Scientist: The target is a GIY-YIG nuclease family protein from Eubacteriales, possibly a single domain of it: MGVATVVVGKVASDFGQIGILREGLIMDLVNDFDKIIRDVSSVLGKSIDKSKYEIIDRGIPHQPRSLPTRMMGVYTFWYEGEFLKIGKAGPSSNARFLSQHYNPKSAQSTLAASVLSDKRMQDKGITENNVGDWIKNNCRRVDILLDSDLGIFTLELIEAALHYKYEPIYEGFATQR

The starting minibinder is: NEEKFEYYYRKFRRALRDALKFLFNGKLNEDLRKKYMKEIEKLQEKMKKYYAKDYYEYILERS

A model of the two together, with the target as the first chain:
């Protein structure tokens, strides 16, 4: 009792308060994504069957996973309170979902390339050779898997909704406008 | 065909964003929803007419 009050500064200023905020943000993202999906069904005029999608928090550090067969997805990268990148992959785009964003030379408009060119990241020791590992170790990844039977319009709508709500720092080229 | 597909795809994405703006500001009523869905469906028909499979897969991989 008195010990908790006396050490309030230690408990309140230590990792306890930060840990609560981080866990709240983690839980908020998964629940926020689910609410966004339910809300955008209003544009469709029908609910999106919960059995047809899954929200997967891959955490920090994270390991990307292959896009399952017959699935498509929206992927997101979070760093220090901001979404860095929000993108999508159709059913035939596993390389985009799994690997391209960790290698700055793999494709155009990659997370790795954006991080390397970002002046705000220049003091963090991020190099072409380590950026893939840096992303895995420092960015939270949260994915939305969608059954392809939901149709490409639903994929487009969900990704557009996340872009509207979160305004990720790195925008994709022409398709974001 | 790619040039026309891209033109209608960009309009399709803008229509999505406009509808979502009304939705998230609590202003998407049923009349407005139907208006946007009608516009989106017309744009999807144009996208199908001028469909560039390789280009659309390229767009999906560059998002």

Colleague: All structures here are computed, and every verdict on binding rests on a predicted interface score, not a measurement.

Scientist: The first mutant carries R17K and L60F. In the binder, R17 on helix 1 grazes target Q176, and L60 on helix 3 rests against target K88. How does it fare?

Colleague: It scores about level with the starting design, which remains the incumbent. K17 only brushes target R177, while F60 spreads across target K88, A89, G90, S93, I152 and L155. A ring seems to fit there, but hydrogen bonds from binder R13 and N25 disappear, perhaps offsetting any gain.

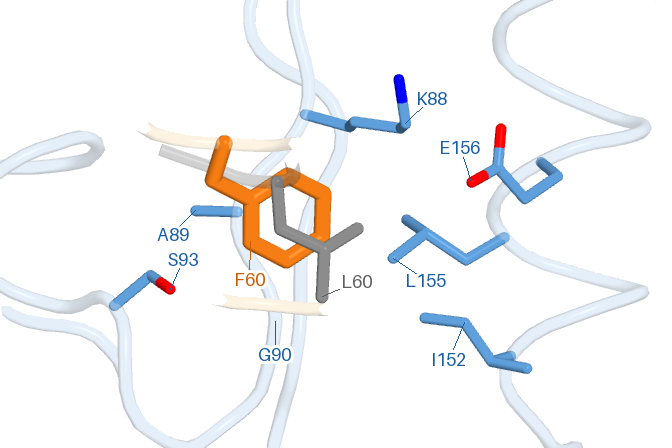
L60F beside target K88, A89, I152 and L155, with the old side chain gray, the new one orange and target residues blue. Here and below, any dashes link polar atoms that lie close in one sampled model; some don't hold up in repeat predictions, and the text doesn't count them.

Scientist: What about L20F with L23Y, both on helix 1? L20 touches target L157, A160 and A161, and L23 touches target V40 and V43.

Colleague: That pair scores below the incumbent. F20 reaches additional target residues, and Y23 leaves target V40 and hydrogen-bonds to D39. Binder F24 loses target A161 and K165, so the added bulk may displace its neighbors.

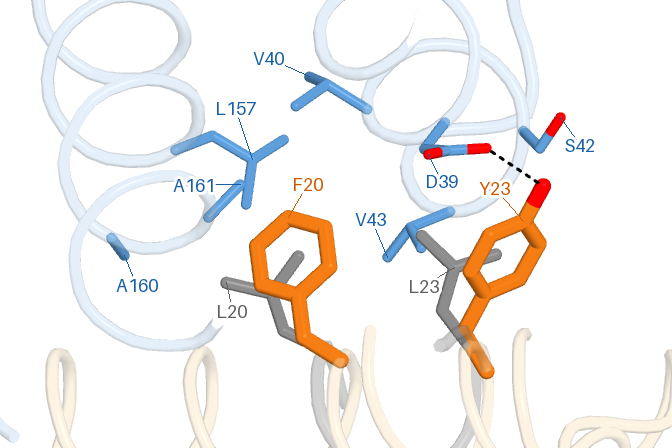
L20F and L23Y with target D39, V40, V43 and L157.

Scientist: Next come R17I, M37R and L60H. R17 skims target Q176, M37 on helix 2 lies against target V43 and F153, and L60 meets target K88.

Colleague: The mutant lands below the incumbent. I17 has no lasting contact, R37 hydrogen-bonds to the backbone of target L44, and H60's backbone bonds to target R96. Trading nonpolar contact for polar bonds may be the cost, though no substitution is isolated.

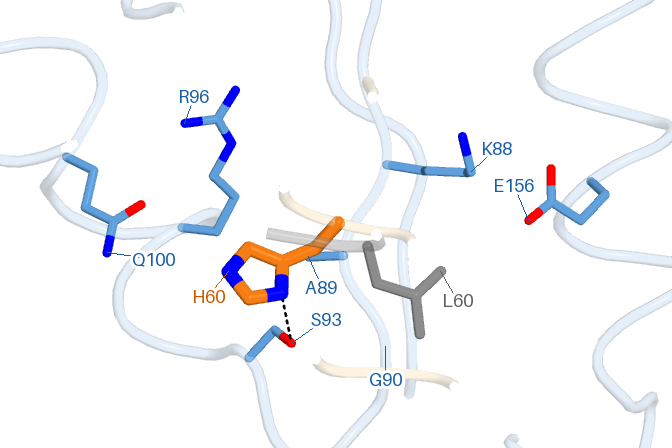
L60H near target K88 and R96.

Scientist: And L23Y with M37I and Q44E? L23 sits on target V40 and V43, M37 on target V43 and F153, and binder Q44, in helix 2, hardly reaches F153.

Colleague: This scores above the incumbent and replaces it, so all three carry forward. Y23 keeps both valines, I37 settles against target L44, and binder E44 leans on target F153 while forming a salt bridge with target K46. A charge pair beside preserved hydrophobic contact plausibly helps, but the credit belongs to the set.

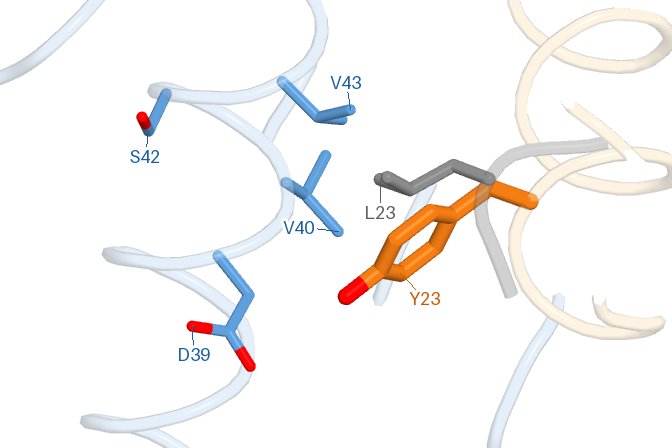
L23Y alongside target V40 and V43.

Scientist: Now L16M, E57K and S63L. L16 on helix 1 contacts target E156 and L157, E57 on helix 3 grazes target S92, and the terminal S63 bonds through its backbone to target R96.

Colleague: It falls far below the incumbent, and the pose shifts. M16 adds target F153, K57 finds no stable partner, and L63 moves onto target K88 and I152. Binder R13 and Y56 lose hydrogen bonds to target E156, suggesting that the new placement disturbs that polar cluster.

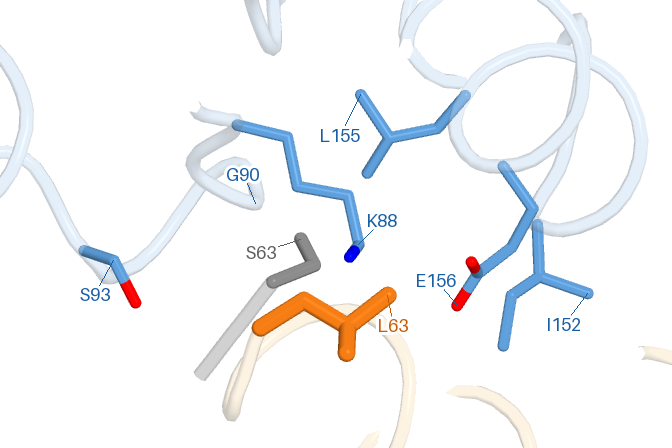
S63L near target K88 and I152, with the old binder laid onto the new pose.

Scientist: What happens with Y9M and R33P? Y9 on helix 1 lies against target E156 and hydrogen-bonds to it. R33 on helix 2 rests on target V43 and bonds to its backbone.

Colleague: The score is far below the incumbent's. M9 scarcely reaches E156, and P33 has no persistent contact. Methionine cannot replace the hydroxyl, and proline tends to disrupt helices, so either could be responsible.

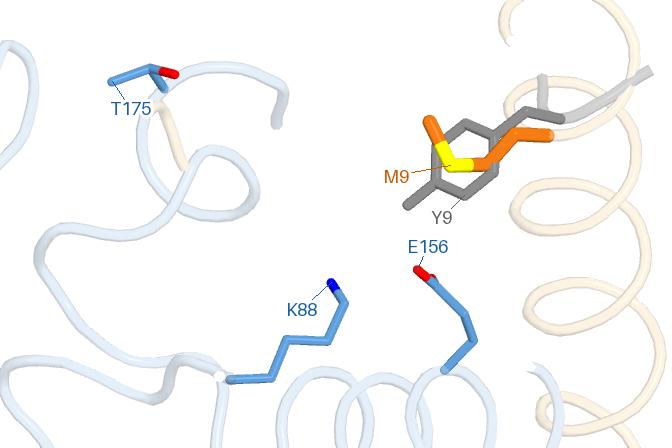
Y9M with target K88, E156 and T175.

Scientist: Take R17M and R62N. R17 skims target Q176, and R62, at the end of helix 3, only brushes target R96, Q108, S109 and G172.

Colleague: They score roughly even with the incumbent, which stays. M17 touches target A160, and N62 lies against target F173 with a backbone-to-backbone hydrogen bond. The contacts don't explain why these additions bring no gain.

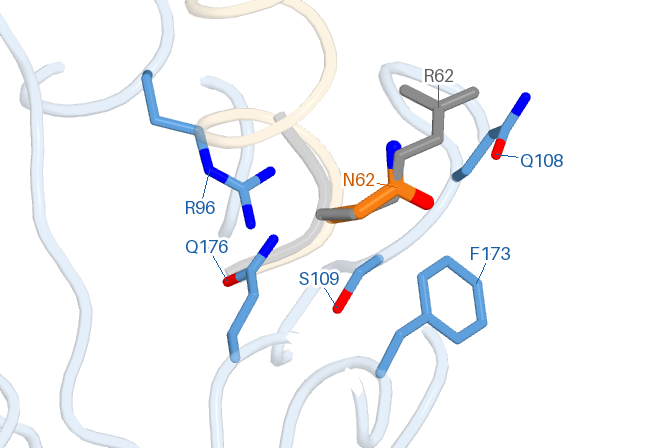
R62N near target R96, S109 and F173.

Scientist: How about Y9Q, K21H and I37F? Y9 bonds to target E156, K21 on helix 1 leans on target Y164, and I37 meets target L44.

Colleague: Together they score below the incumbent. Q9 hydrogen-bonds to target E156 and Q176, while H21 and F37 keep the old partners. Binder L16 loses target E156 and L20 loses target V40, so helix 1 may sit less well despite the bonding at position 9.

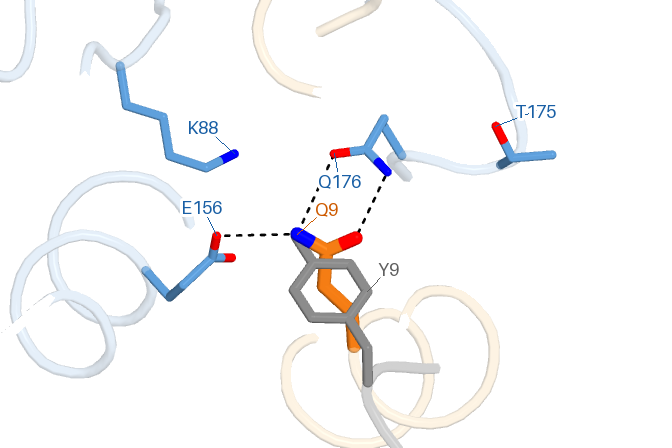
Y9Q with target E156 and Q176.

Scientist: Suppose a hydroxyl moves, with Y9F and F24Y. Y9 bonds to target E156, and F24 on helix 1 rests against target Y164 and K165.

Colleague: That mutant comes in far below the incumbent. F9 still touches E156 but cannot hydrogen-bond to it. Y24 bonds to target D39 and leaves K165, while binder L20 and Y23 lose target V40. Both the missing bond and the rearranged hydrophobic patch could matter.

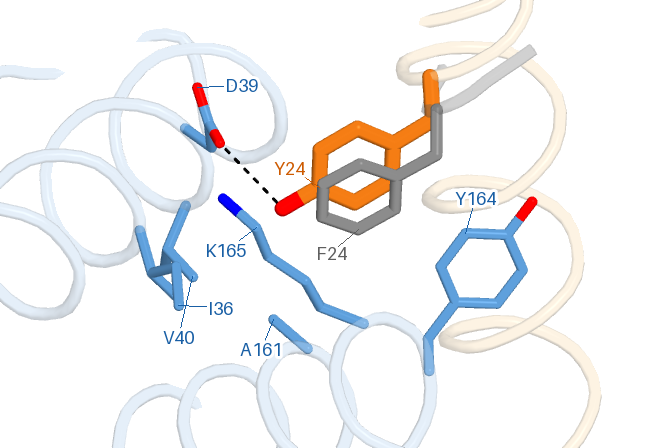
F24Y among target D39, V40, Y164 and K165.

Scientist: Then R10K and L60P? R10 on helix 1 touches target T175, and L60 touches target K88.

Colleague: Their score sits far below the incumbent's. Neither new residue holds a contact, and binder R13 and Y56 lose hydrogen bonds to target E156. Proline probably distorts helix 3, which also carries Y56.

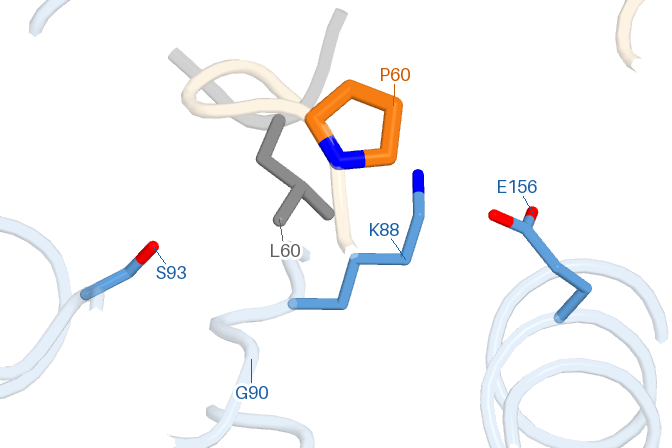
L60P near target K88 and E156.

Scientist: What if R10K comes with R33D? R10 meets target T175, and R33 lies on target V43 and bonds to its backbone.

Colleague: This scores below the incumbent. K10 again loses T175, and D33 touches V43 without the bond. Aspartate cannot donate a hydrogen bond to a backbone carbonyl as arginine can, which may contribute.

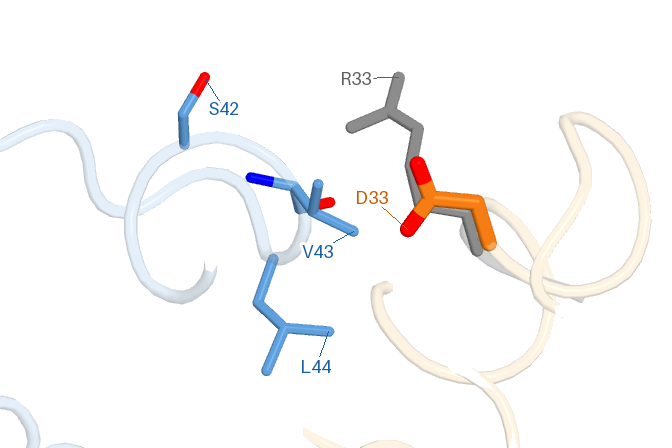
R33D beside target S42, V43 and L44.

Scientist: Consider Y9P, L20P and L60A. Y9 bonds to target E156, L20 covers target V40, A160 and A161, and L60 meets target K88.

Colleague: It scores far below the incumbent, and the prediction cannot place the binder reliably, so there are no contacts to interpret. Two prolines likely damage helix 1, the main binding helix.

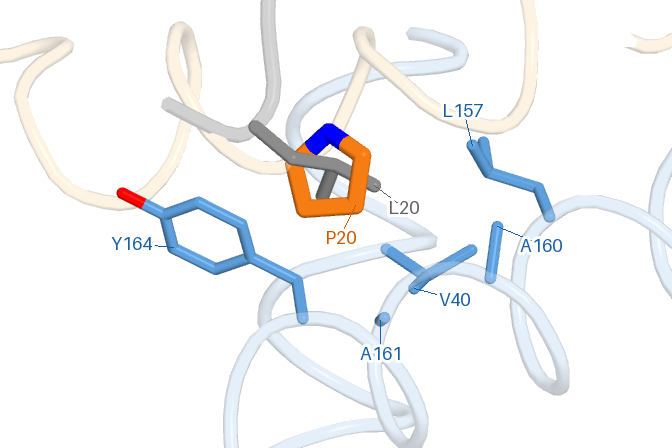
L20P with target V40, A160 and A161.

Scientist: And R13K with E57N? R13 on helix 1 forms salt bridges with target E156 and E159, bonds to the E156 backbone, touches target Q176 and lies near the like-charged target K88. E57 grazes target S92.

Colleague: The score is about unchanged, and the incumbent stays. K13 keeps the E156 salt bridge and remains near K88, while N57 still just brushes S92. A positive charge by E156 may suffice, with arginine's other contacts dispensable.

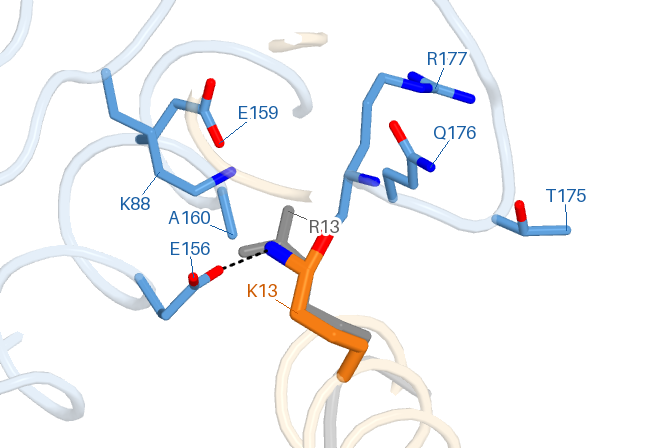
R13K with target K88, E156 and E159.

Scientist: Next are L16Y, K21R and R33Y. L16 contacts target E156 and L157, K21 leans on target Y164, and R33 touches and bonds to target V43.

Colleague: The mutant drops far below the incumbent. Y16 trades target E156 for L44, R21 stays on Y164, and Y33 touches V43 but bonds to the backbone of target G45. Binder Y23 leaves target V40 for D39. Tyrosine may crowd position 16, though it isn't tested alone.

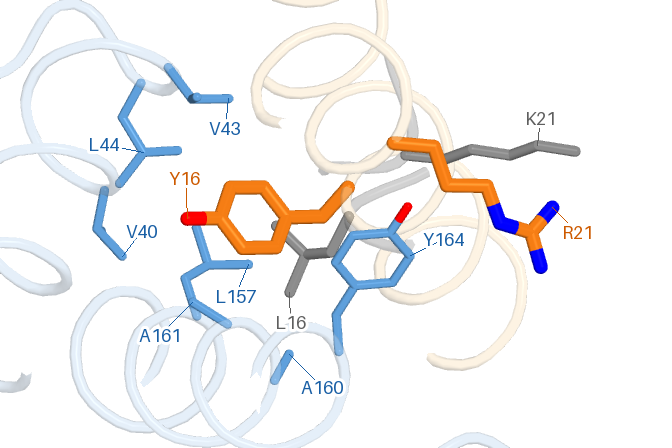
L16Y and K21R with target L44, L157 and Y164.

Scientist: What of M47I and R62Q? M47 on helix 2 rests on target F153, and R62 only skims target R96, Q108, S109 and G172.

Colleague: This pair scores above the incumbent, and both substitutions carry forward. I47 keeps F153. Q62 lies against target F173, pairs with its backbone and hydrogen-bonds to target T175, while binder Y9 gains target Q176. N62 also reached F173 without a better score, so the T175 bond, the isoleucine or both may make the difference.

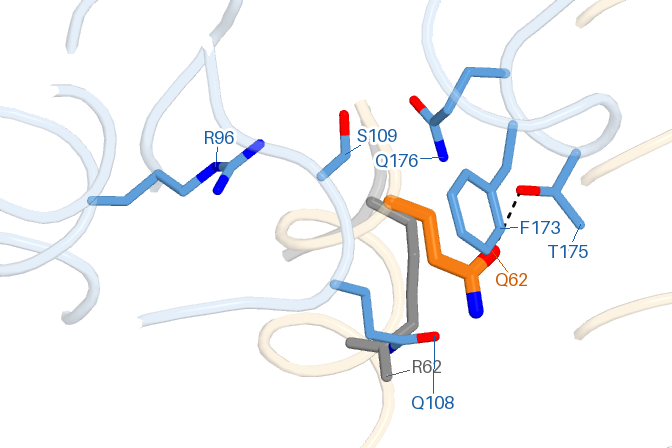
R62Q beside target F173, T175 and Q176.

Scientist: Now A19P with F24Y, both on helix 1. A19 touches target L44, and F24 touches target Y164 and K165.

Colleague: They score far below the new incumbent. P19 moves to target V43, Y24 abandons both partners to bond with target D39, and binder L16 loses target E156 and A160. Proline may bend the helix, and F24Y again accompanies a large drop, though never on its own.

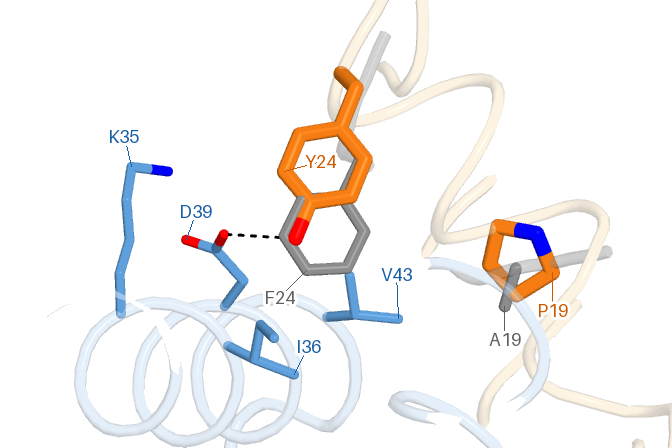
F24Y and A19P near target D39 and V43, with the old binder laid onto the new pose.

Scientist: How do Y9W, E57Q and Y58F do? Y9 touches and hydrogen-bonds to target E156 and Q176. On helix 3, E57 now bonds to target S92, and Y58 rests on target Q108.

Colleague: Their score is below the incumbent's. W9 touches E156 but makes neither bond, Q57 bonds to target S92 and S93, and F58 only grazes Q108. Losing the tyrosines' contacts probably outweighs the added bond.

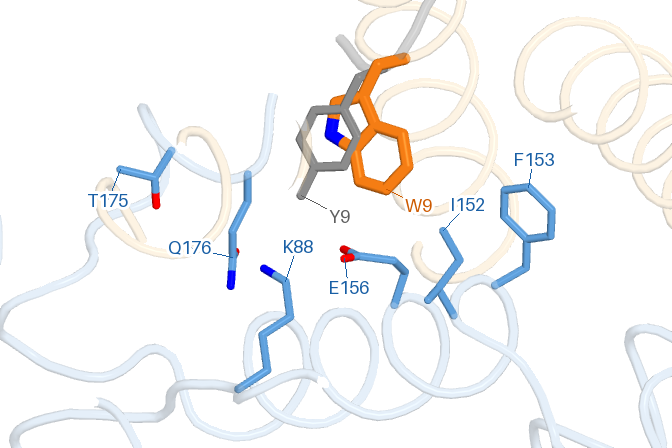
Y9W with target E156 and Q176.

Scientist: Which design is best overall?

Colleague: The one carrying L23Y, M37I, Q44E, M47I and R62Q, which scores far above the start and has a confident predicted interface: NEEKFEYYYRKFRRALRDALKFYFNGKLNEDLRKKYIKEIEKLEEKIKKYYAKDYYEYILEQS

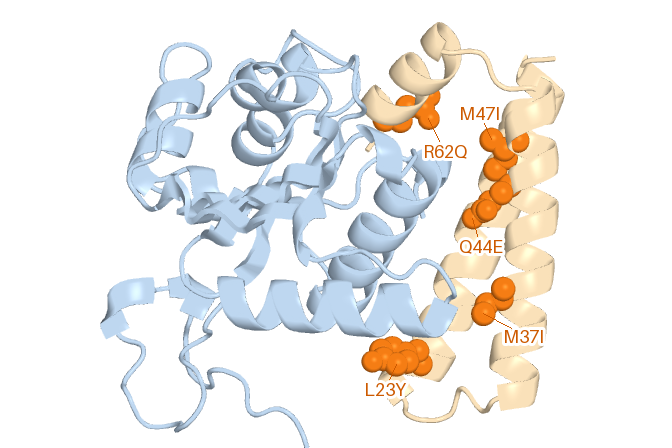
The whole final complex, with the target pale blue, the binder pale orange and side chains that differ from the start as orange spheres.

Scientist: So what does this target want from a binder?

Colleague: The predictions favor an intact helix 1 with a hydrophobic face. Binder F12, L16, A19, L20, Y23 and F24 cover target V40, V43, L44, F153, L157, A160, A161 and Y164. Leucine appears to suit positions 16 and 20, and phenylalanine position 24. Beside that face, target E156 is the polar hub, served by binder Y9, Y56 and a positive residue at 13, either arginine or lysine. Every mutant replacing Y9 scores lower, even one that keeps its hydrogen bond.

On helix 2, they favor binder R33 at target V43, isoleucines at 37 and 47 against target L44 and F153, and glutamate at 44 beside target K46. On helix 3, they favor leucine or phenylalanine at 60 against target K88, and glutamine at 62 by target F173 and T175. Binder position 17 seems tolerant.

The predictions disfavor helical prolines and larger rings at 16 or 20. A hydrogen bond from binder position 23 or 24 to target D39 appears only in lower-scoring mutants, often as hydrophobic contacts slip, so an extra bond is no assurance of stronger predicted binding. Since the substitutions always come in groups, these preferences for single positions remain inferences.